# Mutations along a minibinder's interface with a DUF1934 protein

The target is a DUF1934 domain-containing protein from Bacillales. Its site is built mostly from β-strands, with hydrophobic and charged side chains close together and loops at the margins. An 83-residue minibinder meets it mainly through strands and loops of its own.

Target sequence: MPDNQPHKYGVSITLASRYDGETSVLSVGGEAVQKGKQLYIRFEEPGQGPQGPEVSVRTTIKILEDELRIIRHGGVESEQSFQSGRRLPGFYRSPYTQFNLSTETSTLGISRQGRSLTAAWEYELYVYDEPSGQFAISLHIQEEP

Starting binder: MIIRYGDYTVTFRRLPPRRPGSRRPRFFVNVFDDFFVPPEAIAVSAIESAEELAEVLREKAGFSEEDAEEIVEEYERQLAEEQ

All structures and outcomes here come from computation, with no affinity measured. Each trial makes one binder mutation in the baseline, the best design so far.

## The binder's sheet and helix

T11E, compared with the starting design, is predicted to reduce affinity sharply. In the binder's second strand, Thr11 rests against the target's Tyr19, whereas the glutamate variant cannot be placed on the target with confidence. A longer, charged side chain probably fits poorly beside that ring, so threonine stays.

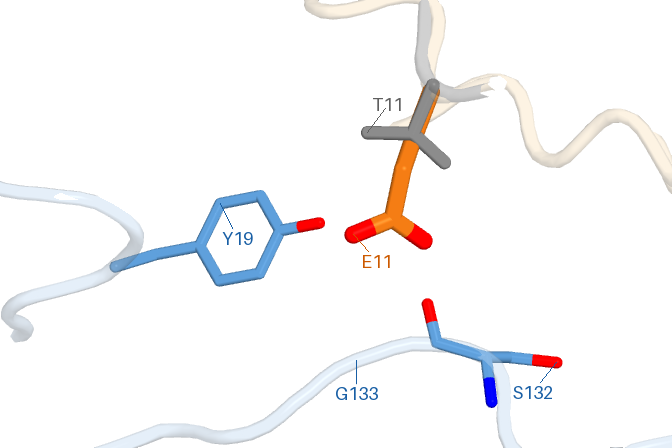
T11E laid onto the earlier pose, with the old side chain gray, the new one orange, and target Tyr19, Ser132 and Gly133 blue. Only one of the repeated predictions is pictured each time, with dashes for its possible hydrogen bonds; the text goes by what most predictions agree on, which may be fewer bonds.

The V56F variant is modelled as binding about as strongly as the baseline. Neither side chain makes lasting contact with the target from this helix position. Contacts shift elsewhere, with binder Phe28 reaching target Val127 and binder Asn30 easing off target Ser132, but without net benefit, and the mutation is dropped.

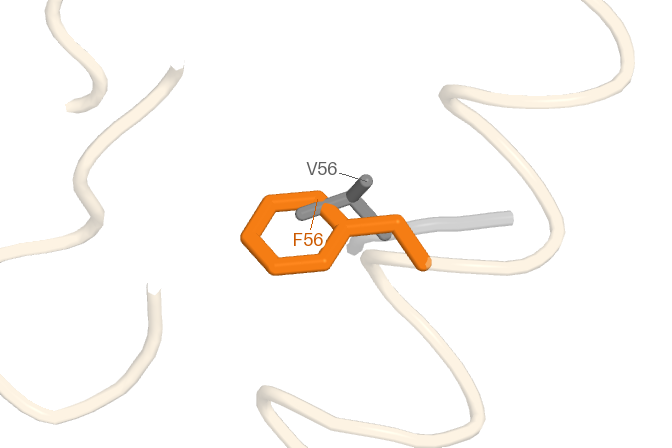
V56F, with no target residue near enough to draw.

The bottom line on I2R is that predicted binding is essentially unaffected. Ile2, in the binder's first strand, touches the target's Asp20, and arginine keeps that contact while adding a salt bridge. Charge pairs often gain little when water competes for both partners, which may apply here. Isoleucine remains.

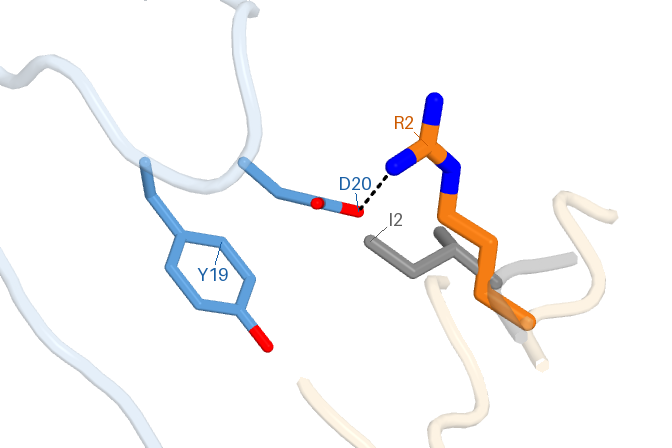
I2R beside target Tyr19 and Asp20.

The calculations indicate that E59M is neutral toward complex formation. Glutamate and methionine alike only graze the target's Tyr96 from the binder's helix, so removing the charge presumably changes little that the target can sense. The baseline stands.

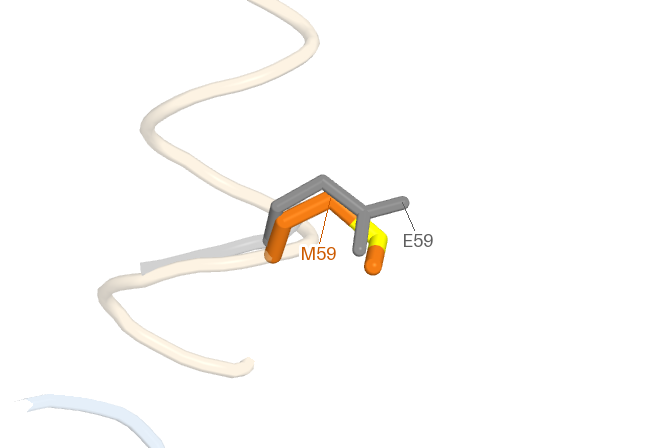
E59M, with no target residue within drawing distance.

## The aromatic surface and the target's Arg72

V44L is predicted to lower affinity far below the baseline's. Val44, in the binder's fourth strand, nestles against the target's Phe99, Val127 and Tyr128; with leucine, no reliable bound arrangement emerges. Leucine is hydrophobic too, but it is longer and lacks the β-branching that suits a strand, so shape seems to matter. Valine stays.

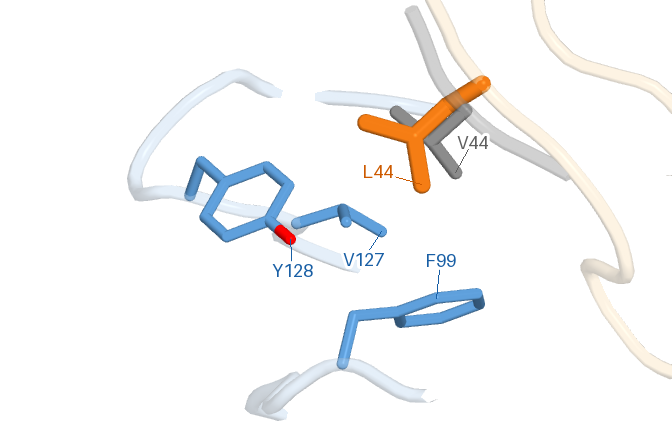
V44L among target Phe99, Val127 and Tyr128.

The F32E variant is expected to bind much less strongly than the baseline. From the binder's third strand, Phe32 lies against the target's Leu125 and Phe135, and with glutamate the binder's placement becomes uncertain. Burying a carboxylate on that hydrophobic patch is likely to be costly, and the mutation is discarded.

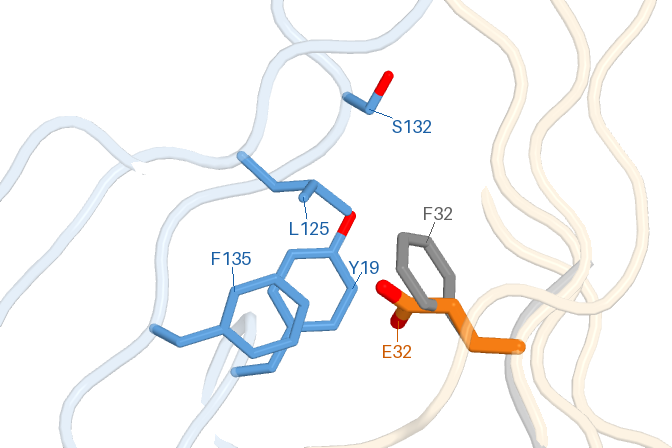
F32E laid onto the earlier pose, near target Tyr19, Leu125, Ser132 and Phe135.

For E40N, the computed result is poorer binding. Glu40, in the binder's fourth strand, forms a salt bridge with the target's Arg72, hydrogen-bonds to its Ser78 and leans on its Tyr92. Asparagine still touches Tyr92 and hydrogen-bonds to Arg72, but gives up the charge pair and the Ser78 bond, plausibly explaining the decline. Glutamate is retained.

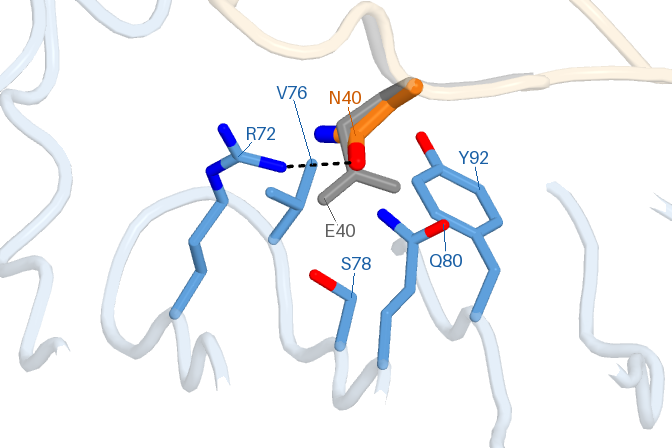
E40N with target Arg72, Ser78 and Tyr92.

## The binder's central loop and its neighbors

By calculation, F35Y neither favors nor disfavors the complex. Phe35, in the binder loop between the third and fourth strands, contacts the target's Pro46. Tyrosine hydrogen-bonds to that proline's backbone and touches target Gln48, while binder Val37 loses its backbone hydrogen bond to target Glu45. The changes may cancel, and tyrosine is not adopted.

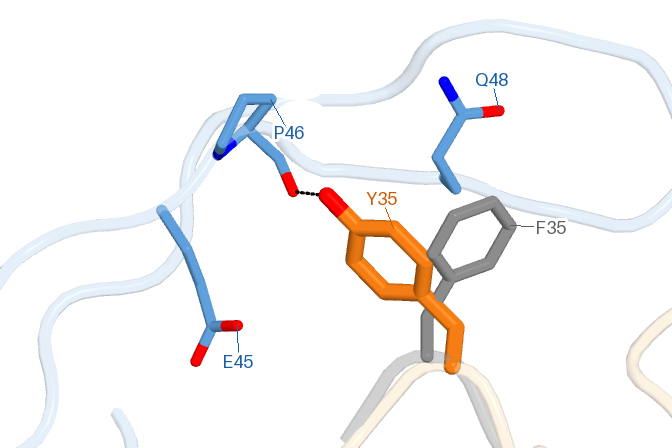
F35Y beside target Glu45, Pro46 and Gln48.

E40A, set against the baseline, is predicted to reduce affinity greatly. Alanine reaches neither Arg72 nor Ser78 on the target and scarcely meets its Tyr92. Farther off, binder Gly62 loses its backbone hydrogen bond to target Gln51. The penalty exceeds asparagine's, perhaps because alanine preserves almost none of glutamate's contacts. The baseline is unchanged.

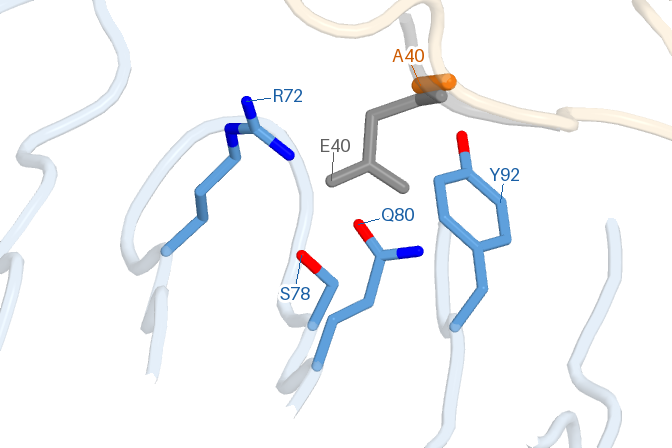
E40A with target Arg72, Ser78, Gln80 and Tyr92.

The F35R variant is modelled as binding more strongly than the baseline. Where phenylalanine touches the target's Pro46, arginine runs along its Gly47 and Gln48 and hydrogen-bonds to the Gln48 backbone. Binder Phe28 also gains contact with target Val127, and the backbone hydrogen bond to target Gln51 passes from binder Gly62 to Ser64. A long, flexible donor may follow this stretch of backbone better than either aromatic ring. F35R is carried forward.

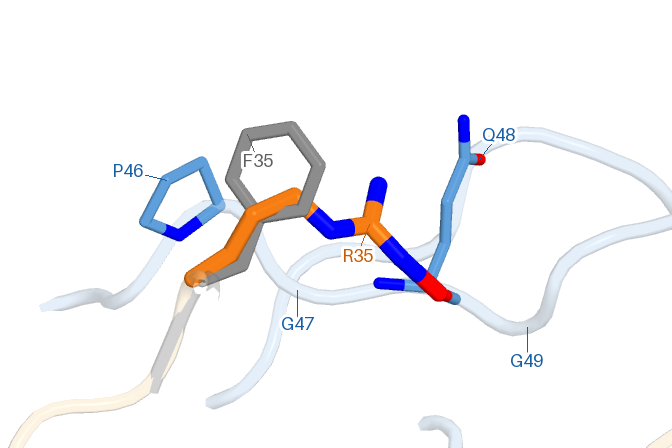
F35R alongside target Pro46, Gly47, Gln48 and Gly49.

For Y8F, the upshot is unchanged predicted binding. Tyr8, in the binder's second strand, lies on the target's Pro50 and hydrogen-bonds to its Gln48 backbone. Phenylalanine keeps only the proline contact, suggesting that the hydroxyl adds little in this baseline. Tyrosine stays.

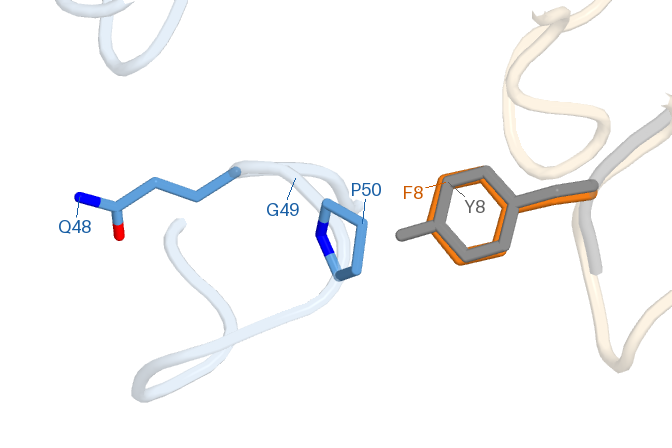
Y8F near target Gln48, Gly49 and Pro50.

The calculations indicate that E40Y strongly disfavors complex formation. Tyrosine hydrogen-bonds to the target's Arg72 and Ser78 and touches its Val76 and Tyr92, but the salt bridge is gone. Binder Pro38 also loses its backbone hydrogen bond to Arg72, and packing thins at target Val127 and Tyr128. The bulky ring may disturb the binder's seating, compounding the loss of charge. Glutamate remains.

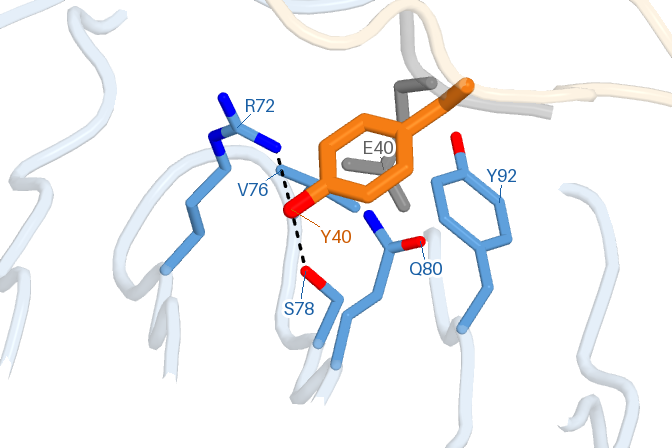
E40Y among target Arg72, Val76, Ser78 and Tyr92.

## The acidic edge and the target's glycine-rich loop

I2R, now in the baseline carrying F35R, is predicted to preserve affinity. Isoleucine simply touches the target's Asp20, while arginine also hydrogen-bonds to its backbone and forms salt bridges with target Asp20 and Glu22. Again, the cost of shedding water may offset the new pairing, and the mutation is left out.

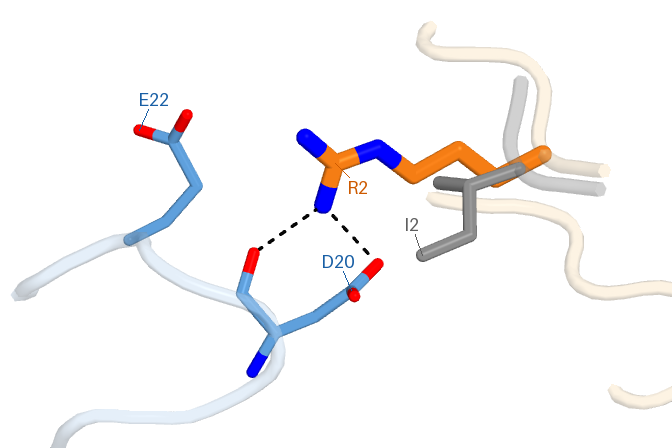
I2R facing target Asp20 and Glu22.

The F36Q variant is expected to bind about as well as the baseline. Phe36, in the binder's central loop, contacts the target's Glu45, Gly47, Val57 and Arg72. Glutamine keeps the Glu45 and Arg72 contacts and hydrogen-bonds to the backbone of target Pro46, possibly compensating for the lost packing. Phenylalanine is retained.

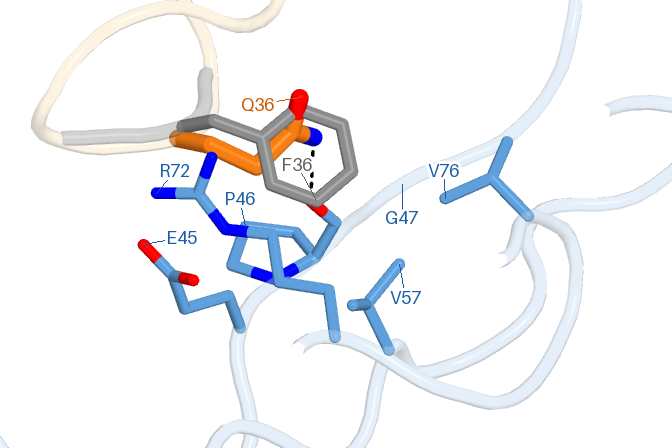
F36Q with target Glu45, Pro46, Gly47, Val57 and Arg72.

The verdict on S64T is little change in computed binding. Either side chain touches the target's Gln51 from this binder loop. With threonine, the backbone hydrogen bond to Gln51 returns to binder Gly62, apparently an even exchange. Serine stays.

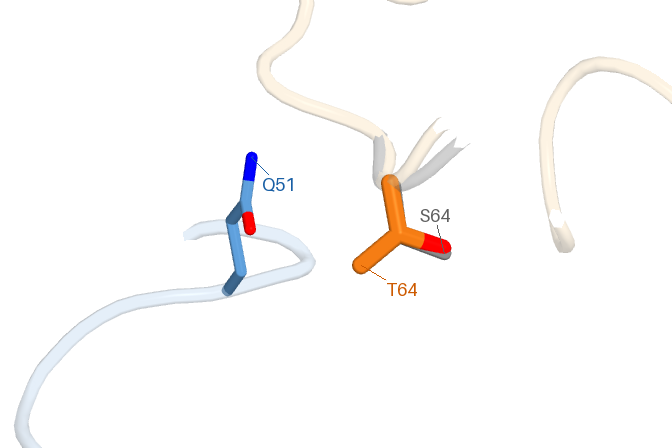
S64T beside target Gln51.

## The binder's third and fourth strands and the rim

The calculations indicate that A41L favors complex formation. Ala41, in the binder's fourth strand, only brushes the target's Tyr92, Phe99 and Leu125, whereas leucine settles against Phe99 and Leu125. Elsewhere, binder Lys60 reaches target Thr97, while binder Val44 leaves target Tyr128 and binder Ser64 loses its bond to target Gln51. Filling spare hydrophobic space is the likely benefit. A41L joins F35R in the baseline.

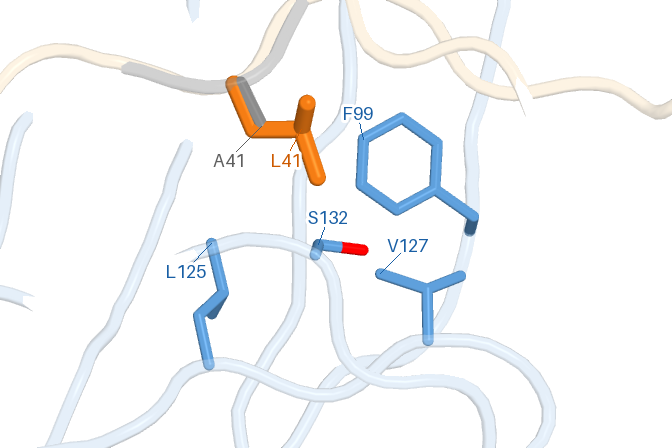
A41L with target Phe99, Leu125, Val127 and Ser132.

R4H, compared with this baseline, is predicted to leave affinity about the same. Arg4, in the binder's first strand, forms salt bridges with the target's Asp20 and Glu22; histidine merely touches Glu22. As with I2R, charge pairing at this edge appears to count for little. The mutation is not kept.

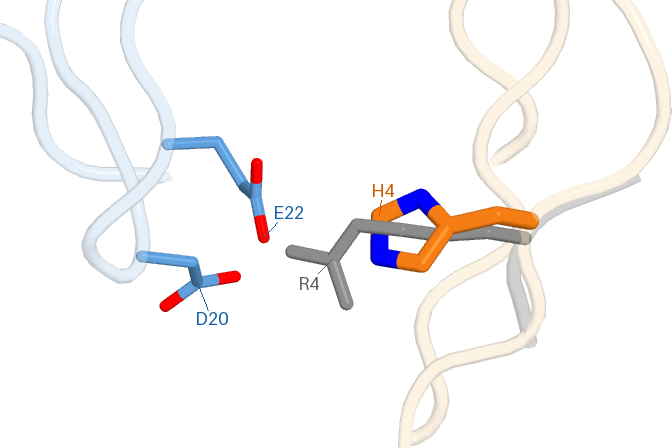
R4H near target Asp20 and Glu22.

The D33E variant is modelled as binding on a par with the baseline. Asp33, in the binder's third strand, hardly reaches the target's Gln48, while the longer glutamate hydrogen-bonds to its backbone. Binder Arg35 rearranges too, leaving target Gly47 and gaining contacts that include a salt bridge with target Glu54. The contacts do not explain why no gain follows, and aspartate remains.

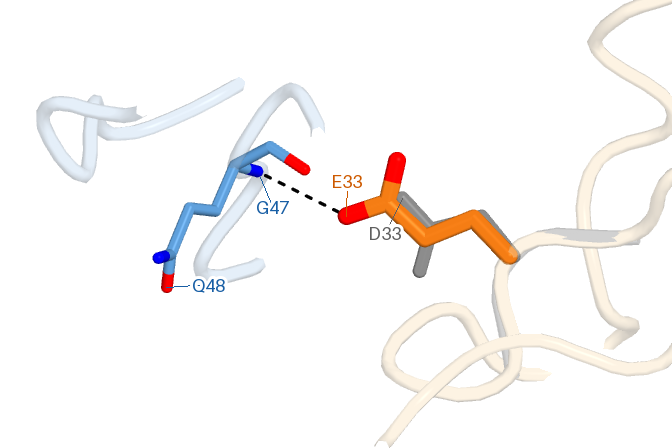
D33E beside target Gly47 and Gln48.

For F32V, the prediction comes down to poorer binding. In this baseline, binder Phe32 spans the target's Tyr19, Leu125 and Phe135, but valine reaches only Tyr19. Binder Arg13 also loses its packing against target Pro131. Together with F32E, this suggests that the position needs size as well as hydrophobicity, and phenylalanine stays.

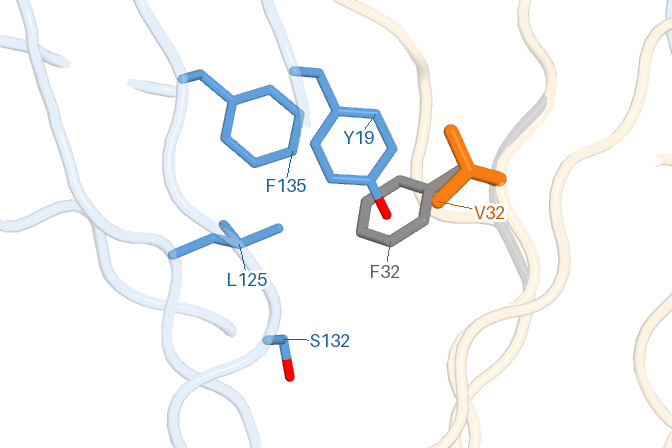
F32V with target Tyr19, Leu125, Ser132 and Phe135.

## The interface as a whole

The best design carries F35R and A41L. Its interface is modelled with confidence, and it is predicted to bind far better than the starting design.

Final binder: MIIRYGDYTVTFRRLPPRRPGSRRPRFFVNVFDDRFVPPELIAVSAIESAEELAEVLREKAGFSEEDAEEIVEEYERQLAEEQ

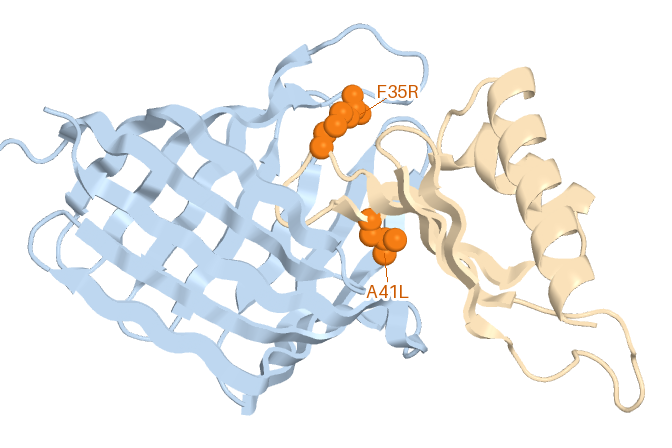
The final complex, with the target pale blue, the binder pale orange, and the side chains that differ from the start as orange spheres.

The predictions favor a binder whose hydrophobic side chains closely match the target's surface: a large ring at position 32 against target Tyr19, Leu125 and Phe135, leucine at 41 against target Phe99 and Leu125, and compact valine at 44 against target Phe99 and Val127. Binder Val37, Pro38 and Pro39 also sit in the interface, though no trial tests them.

Among polar contacts, the predictions favor glutamate at binder position 40, paired with target Arg72 and Ser78, and arginine at 35, reaching the target's Gln48 backbone. Small, uncharged threonine suits position 11 beside target Tyr19. The substitutions tried at binder positions 2, 4, 8, 33, 36, 56, 59 and 64 make little computed difference, even when they add hydrogen bonds or salt bridges. The changes to avoid, on these predictions, are glutamate at 11 or 32, shrinking 32 to valine, lengthening 44 to leucine, and removing the negative charge at 40.